# Exploring a minibinder for a galectin-8-like protein

The starting design is a 65-residue minibinder that lays its first helix across a largely hydrophobic sheet surface of its target, a galectin-8-like protein. Its first strand and the following loop sit alongside, making backbone hydrogen bonds to the target. All structures and binding effects here are computed, not measured.

Target sequence: MSLNPVVNCTVAVPFNRQFPDALKADSMLVFCGRIPEDSTFFVINLQDGKDPKNIPFHFGARFEGGQDKIVYSNQQGADWAAMSEVCCDFGKRGSEFKLAFFIWNNCYQVCVNGKHSLIYDRAADMKIDTINIYGQVQINSVKVYDLRCA

Starting binder: MSQKKDENFLSFFLGTLGGDSFEFVLDYDTSSPEFKRAMKEISKKYKISTFQKGKNTVYRFELKH

Folding the sequences together gives this model.
């Protein structure tokens, strides 16, 4: 089976763009890019608005020290939930990598280069309409797939 | 989520994410006949293994040659 993406977007970082009605439950977001040799971090936020009311999913990649890792949380209004952390191999710096975010009814699932990374619980009523990307990363494309149409 | 789409999703995920293998946490009733039937069909093309990460069982699918 082959799906056509509902969003197929060339990206330059920093990136902050609304995609109304595209970032709902049963969606898969695929980011393709490269991490510069000297990168220390990058961030992807799934947001409610470009100047967001809430950040339902904050994903922070960290490359300091001898271990790649992801720190992740959510923000509701001014309040951040406790930051969670998981070790994750993003692969060799300078090589292409793929990052998949799955938005499910009750959680986000993240895979890096086809390998499972994390599950993060979510409230089903948290609105997401915006993808925000910043930091030391070259993301060149974002594709969003509606898995309900499959 | 014991839908026929499970095999289609696995093929699509592998093709979209690249490589010969991929890992995923499944949110299914693993005792159900639907799940067992789907895994049997998937096992025709993929070697299936599992490992624990925290409280999640991660399934690893490796394309057979």

Each mutant is made from, and compared with, the best design so far, called the reference.

## Asp27Pro

Q: What does Asp27Pro do to predicted affinity?

A: It leaves it about unchanged, so the reference stays. The loop aspartate has no lasting target contact. Proline reaches target Trp104 and binder Glu23 pairs backbones with target His116, without a clear payoff.

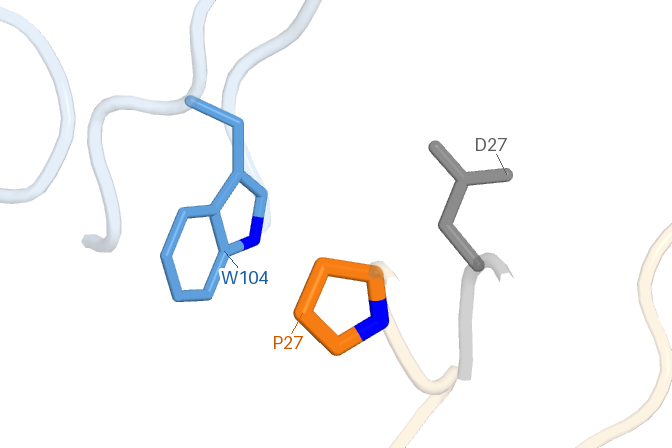
Asp27Pro beside target Trp104, with the old side chain gray, the new one orange and target residues blue. These views use one predicted model apiece and draw its polar contacts as dashes; the description keeps to bonds found in a majority of the models.

## Glu23Tyr

Q: Glu23Tyr: keep or toss, binding-wise?

A: Toss; predicted binding worsens sharply. This first-strand glutamate hydrogen-bonds to the backbones of target Gly114 and His116 and lies against Lys115. The mutant cannot be placed reliably, perhaps because tyrosine adds bulk and removes a favorable charge near that lysine.

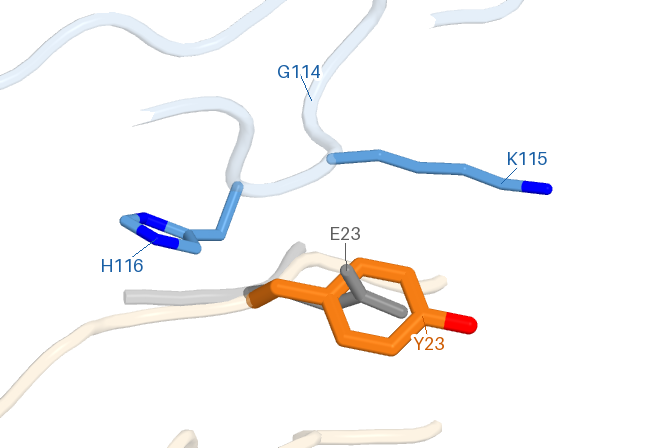
Glu23Tyr overlaid on the reference pose, with target Gly114, Lys115 and His116.

## Asn56Met

Q: Would Asn56Met likely compromise the binder's hold?

A: Yes, severely, the prediction says. Asn56, in the binder's third strand, only grazes target Ile119, and the mutant's placement is uncertain. So faint a contact does not explain the loss.

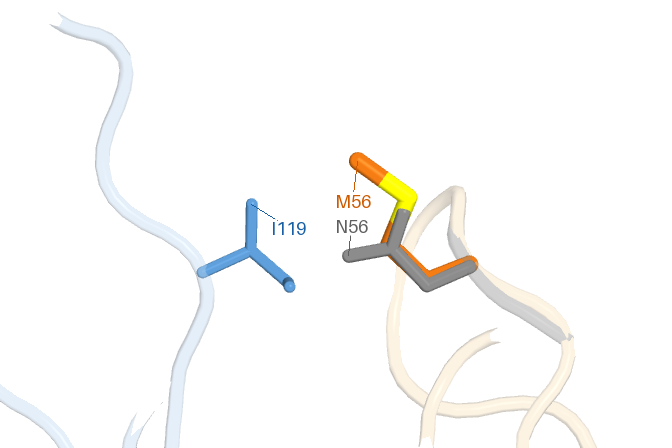
Asn56Met overlaid on the reference pose, with target Ile119.

## Phe24Trp

Q: Would you expect Phe24Trp to loosen the hold?

A: Yes, the modelled hold loosens. This first-strand phenylalanine nestles against target Phe102, Trp104 and Gln109. Tryptophan may be too large there, though no dependable pose emerges to confirm it.

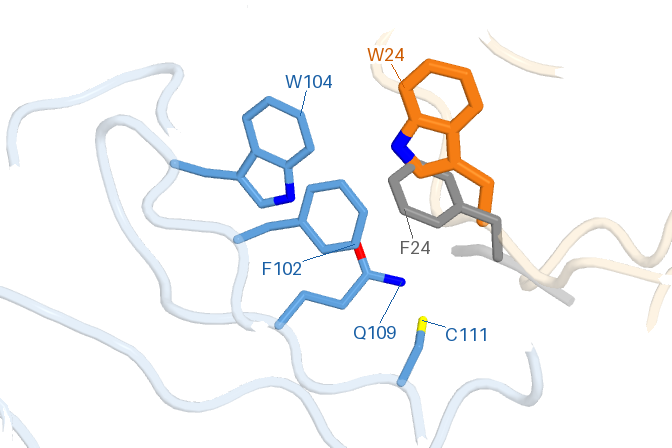
Phe24Trp with target Phe102, Trp104, Gln109 and Cys111.

## Val25Thr and Lys53Thr

Q: True or false: Val25Thr with Lys53Thr would outperform the reference.

A: False, it is predicted to underperform. The binder's loop residue Val25 rests on target His116 and Ile119, while its second-strand Lys53 hydrogen-bonds to the backbone of target Ser117. The new contacts are uncertain, and neither mutation can be blamed alone.

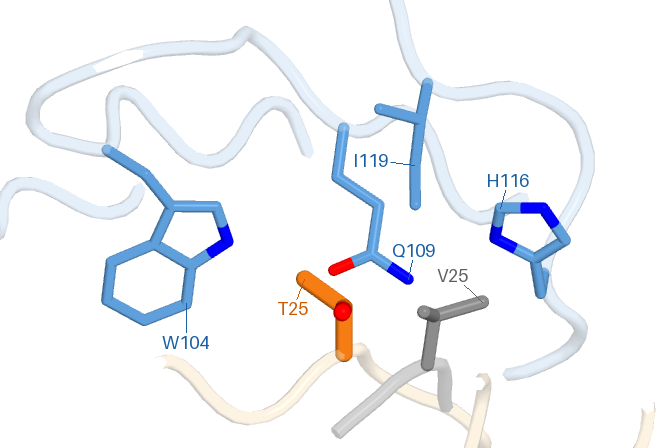
Val25Thr with target Trp104, Gln109, His116 and Ile119.

## Phe12Asp

Q: What does Phe12Asp do to affinity?

A: It lowers predicted affinity. The helix phenylalanine covers target Leu3, Met28 and Tyr145. Aspartate yields no trustworthy arrangement, plausibly because burying a charge on this greasy patch is costly.

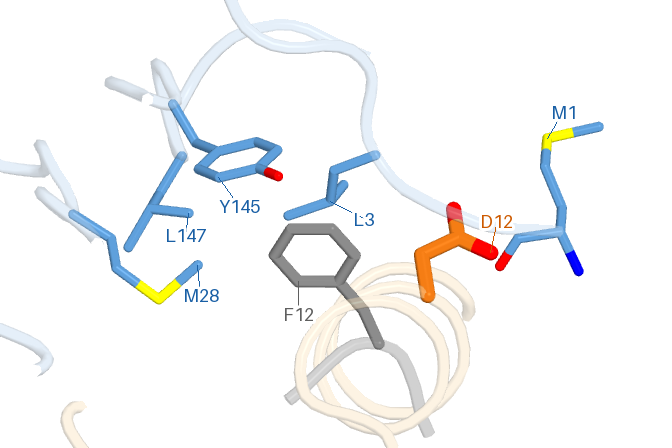
Phe12Asp with target Met1, Leu3, Met28, Tyr145 and Leu147.

## Val25Ser

Q: Val25Ser: keep or toss?

A: Toss; computed binding is far worse. Valine touches target His116 and Ile119 while its backbone hydrogen-bonds to target Gln109. The mutant's pose is unresolved, but small, polar serine probably gives up packing that steadies the loop.

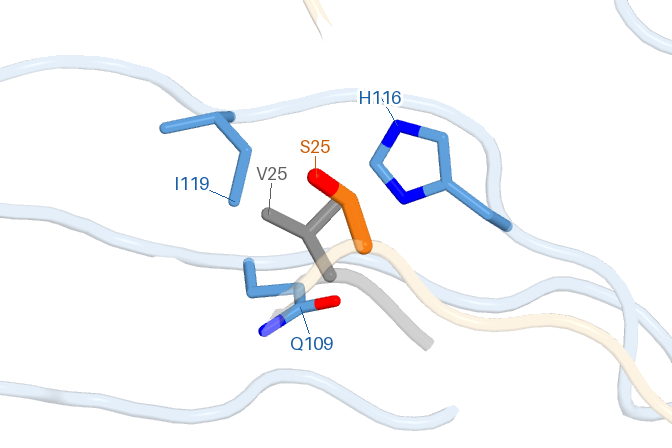
Val25Ser overlaid on the reference pose, with target Gln109, His116 and Ile119.

## Leu17Asp and Phe24Ile

Q: Would Leu17Asp with Phe24Ile compromise the hold?

A: Yes, a weaker hold is predicted. The helix leucine sits on target Val30 and Ala100, and the phenylalanine on target Phe102, Trp104 and Gln109. A buried charge, a poorly fitting branched side chain or both could be responsible; no reliable pose settles it.

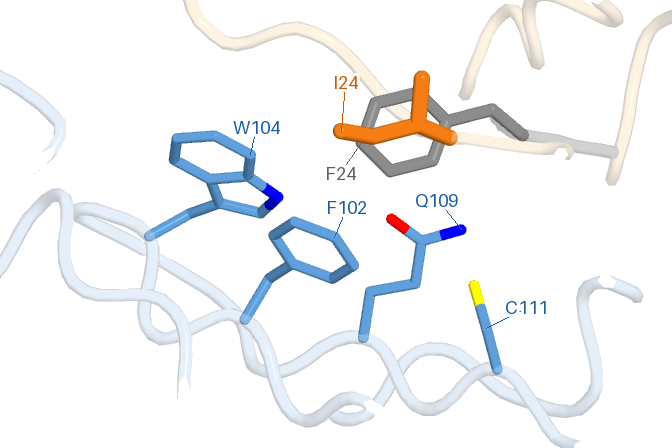
Phe24Ile with target Phe102, Trp104, Gln109 and Cys111.

## Phe24Met

Q: Would you expect Phe24Met to loosen the hold?

A: No, the predicted hold tightens, and this becomes the reference. Methionine keeps contact with target Phe102 and Trp104 but drops Gln109. Its flexible chain may fit against those rings better than another rigid ring does.

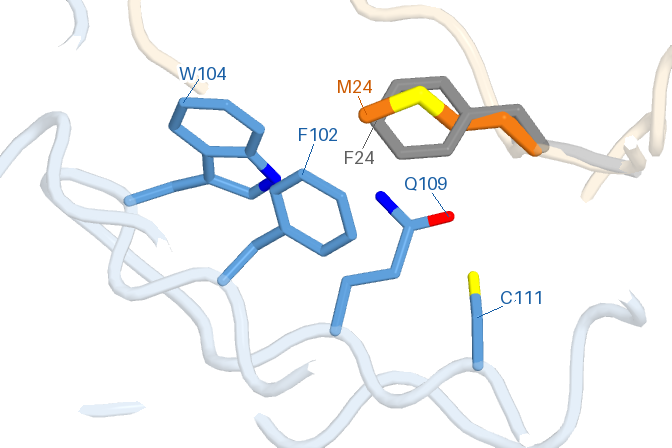
Phe24Met with target Phe102, Trp104, Gln109 and Cys111.

## Asp27Pro alongside Met24

Q: True or false: Asp27Pro would outperform this reference.

A: True, by prediction, and it is carried forward. Proline again meets target Trp104 and binder Glu23 pairs backbones with target His116, although binder Leu17 leaves target Val30. The same mutation ties alongside Phe24, so its value seems to depend on binder residue 24, which touches the same tryptophan.

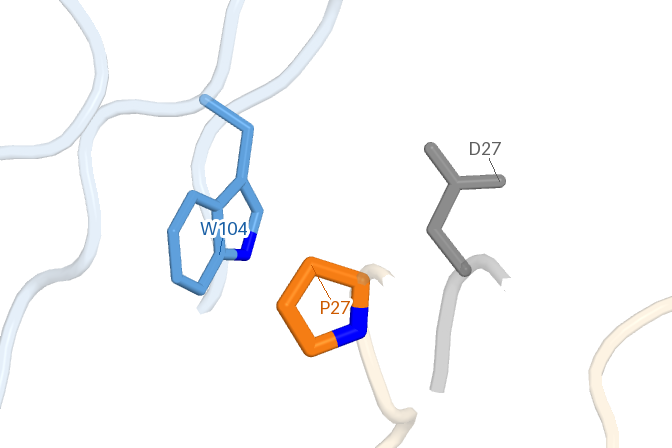
Asp27Pro with target Trp104.

## Phe12Met and Phe13Ile

Q: What do Phe12Met and Phe13Ile together do to affinity?

A: They raise predicted affinity, and both join the reference. Residue 12 keeps target Leu3 and trades Met28 and Tyr145 for Met1. Residue 13 keeps target Phe102 and trades Met28 for Leu147. Binder Thr16 picks up target Met28, suggesting that the helix resettles, but this mutant cannot apportion the credit.

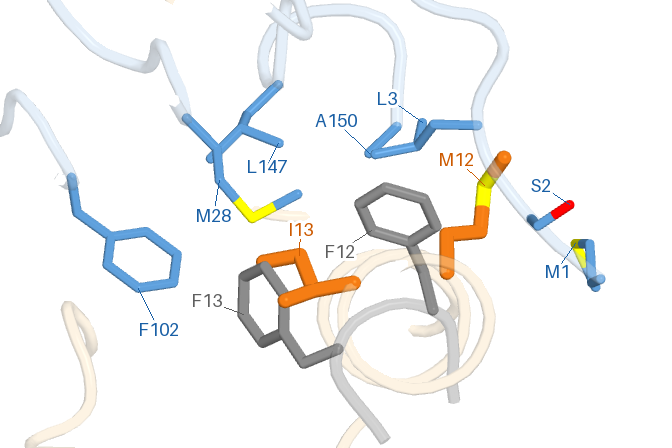
Phe12Met and Phe13Ile with target Met1, Ser2, Leu3, Met28, Phe102, Leu147 and Ala150.

## Lys53Ala

Q: Lys53Ala: keep or toss?

A: Toss; modelled binding worsens. Alanine loses the hydrogen bond to target Ser117 and merely brushes His116. Binder Arg60 also ends up near target Lys115, where like charges may repel.

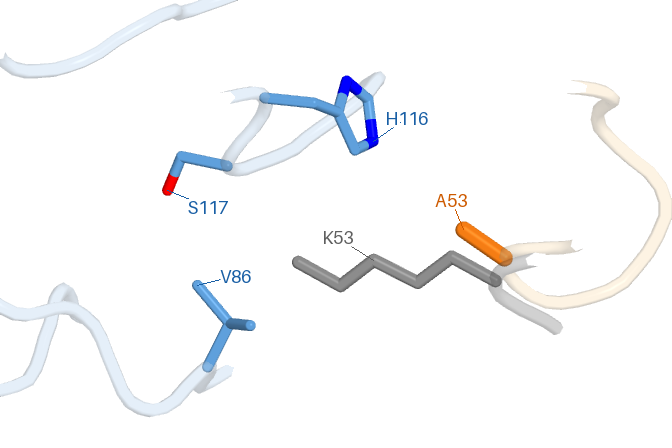
Lys53Ala with target Val86, His116 and Ser117.

## Met12His

Q: Would Met12His likely compromise the hold?

A: Unlikely; the predicted hold is about the same, so methionine stays. Histidine retains target Met1 and Leu3 and adds Ala150. These lie at the target's chain ends, where a polar ring may remain partly solvated.

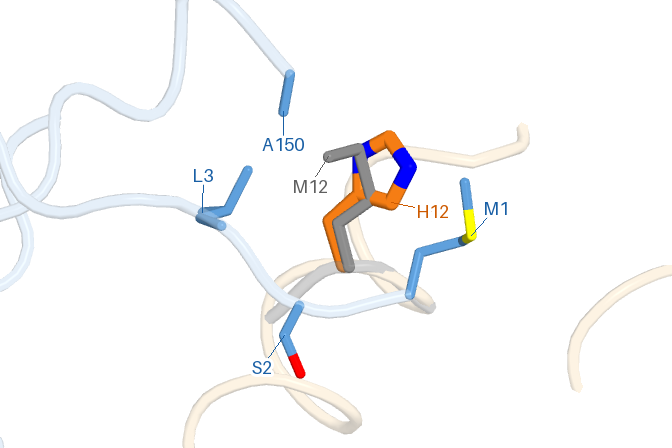
Met12His with target Met1, Ser2, Leu3 and Ala150.

## Phe9Leu and Gly15Met

Q: Would you expect Phe9Leu with Gly15Met to loosen the hold?

A: No, the computed hold barely changes, and neither is adopted. On the helix, leucine keeps target Leu147 but loses Trp104, while methionine leans on target Met1 and Ser2, which glycine hardly reaches. The effects may cancel, or both may be small.

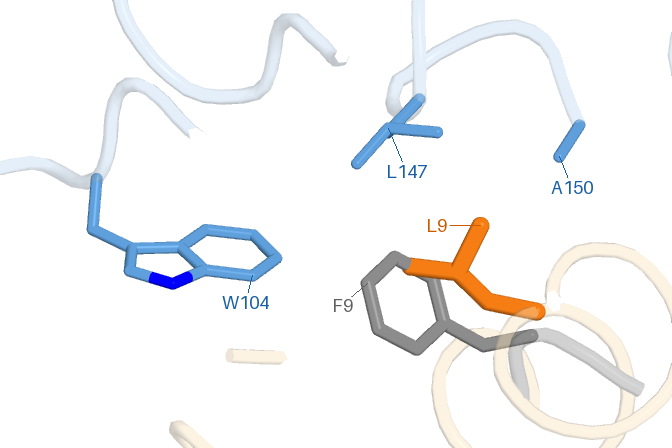
Phe9Leu with target Trp104, Leu147 and Ala150.

## Phe9Gln

Q: True or false: Phe9Gln would outperform the reference.

A: True, it is predicted to bind better and becomes the reference. Glutamine gives up target Trp104, touches Leu147 and Ala150, and hydrogen-bonds to the Leu147 backbone. That bond, which a phenylalanine side chain cannot make, may explain the gain.

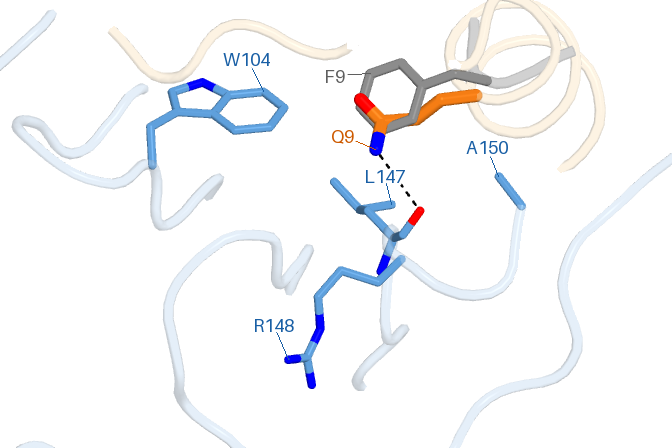
Phe9Gln with target Trp104, Leu147, Arg148 and Ala150.

## Lys4His and Phe22His

Q: What do Lys4His and Phe22His do to affinity?

A: They leave predicted affinity about level and are set aside. Loop residue 4 makes no persistent contact either way. In the first strand, phenylalanine meets target Phe102, Cys111 and Gly114, whereas histidine only skims Gly114. The contacts do not explain the tie.

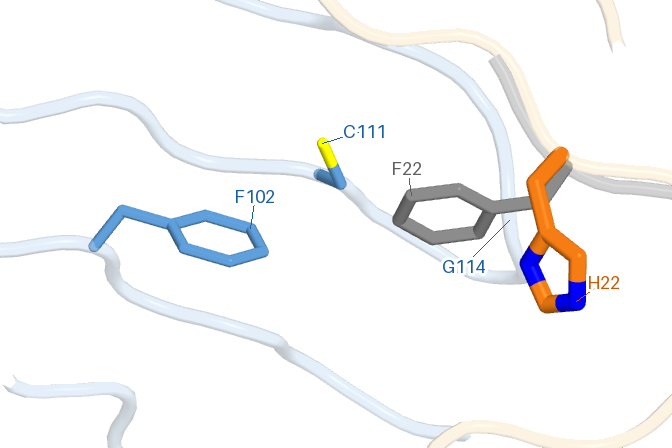
Phe22His with target Phe102, Cys111 and Gly114.

## Met12Phe

Q: Met12Phe: keep or toss?

A: Keep; predicted binding improves. Methionine lies among the target's chain ends, while phenylalanine retains target Leu3 and reaches Met28, Tyr145 and Leu147, probably covering that hydrophobic patch better. This new reference differs from the Met24/Pro27 design only by Phe13Ile, which points to isoleucine as the useful half of the earlier pair.

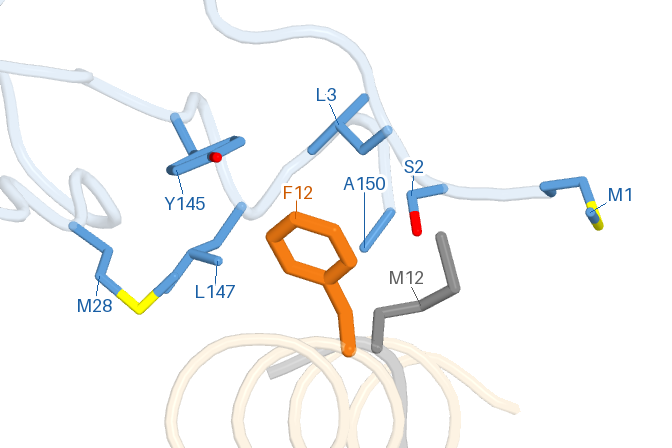
Met12Phe with target Met1, Ser2, Leu3, Met28, Tyr145, Leu147 and Ala150.

## Ile13Met

Q: Would Ile13Met likely compromise the hold?

A: Unlikely; the modelled hold is similar, and isoleucine stays. Methionine keeps target Phe102 but loses Met28 and Leu147, suggesting that hydrophobic contact with Phe102 may suffice here.

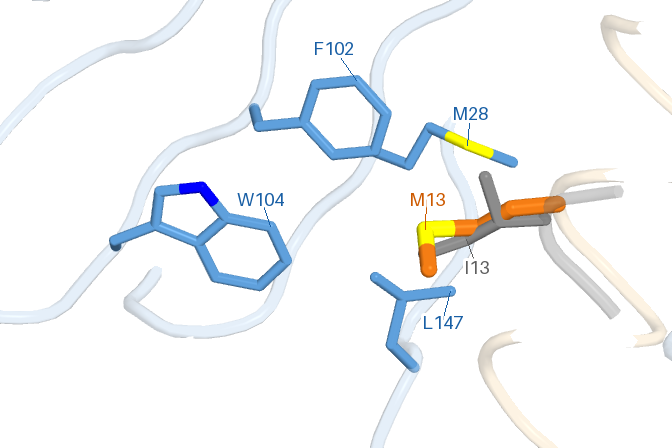
Ile13Met with target Met28, Phe102, Trp104 and Leu147.

## Phe9Gln, Phe13Ile, Phe24Met and Asp27Pro together

The best design carries these four mutations. It is predicted to bind far better than the start, with a confidently modelled interface.

Final binder: MSQKKDENQLSFILGTLGGDSFEMVLPYDTSSPEFKRAMKEISKKYKISTFQKGKNTVYRFELKH

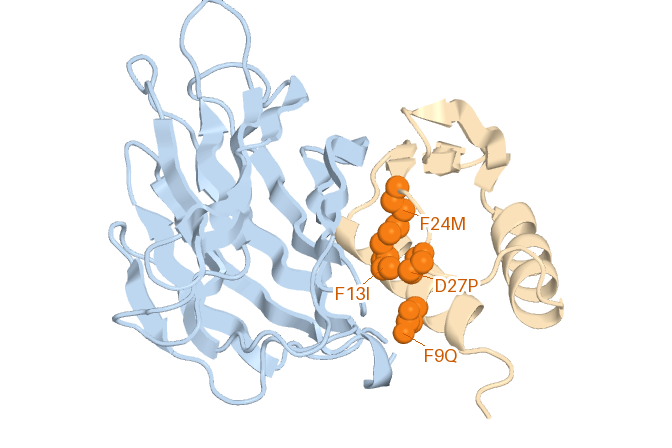
The final complex, with the target pale blue, the binder pale orange and side chains that differ from the start as orange spheres.

## What this target wants

Along the binder's helix, the predictions favor a hydrophobic face: Phe12 on target Leu3, Met28 and Tyr145, isoleucine or methionine at 13 against target Phe102, and the retained Leu17 over target Val30 and Ala100. At the edge, they prefer Gln9, which hydrogen-bonds to the backbone of target Leu147.

In the binder's strands and loop, they favor Glu23 beside target Lys115, flexible Met24 on target Phe102, and nonpolar Val25 on target His116 and Ile119. Pro27 against target Trp104 helps once Met24 is present, and Lys53 supplies a hydrogen bond to target Ser117.

The predictions argue against aspartate at binder position 12, tyrosine at 23, tryptophan at 24, serine at 25 and alanine at 53. They also disfavor methionine at 56, a reminder that a residue with little target contact is not necessarily free to change.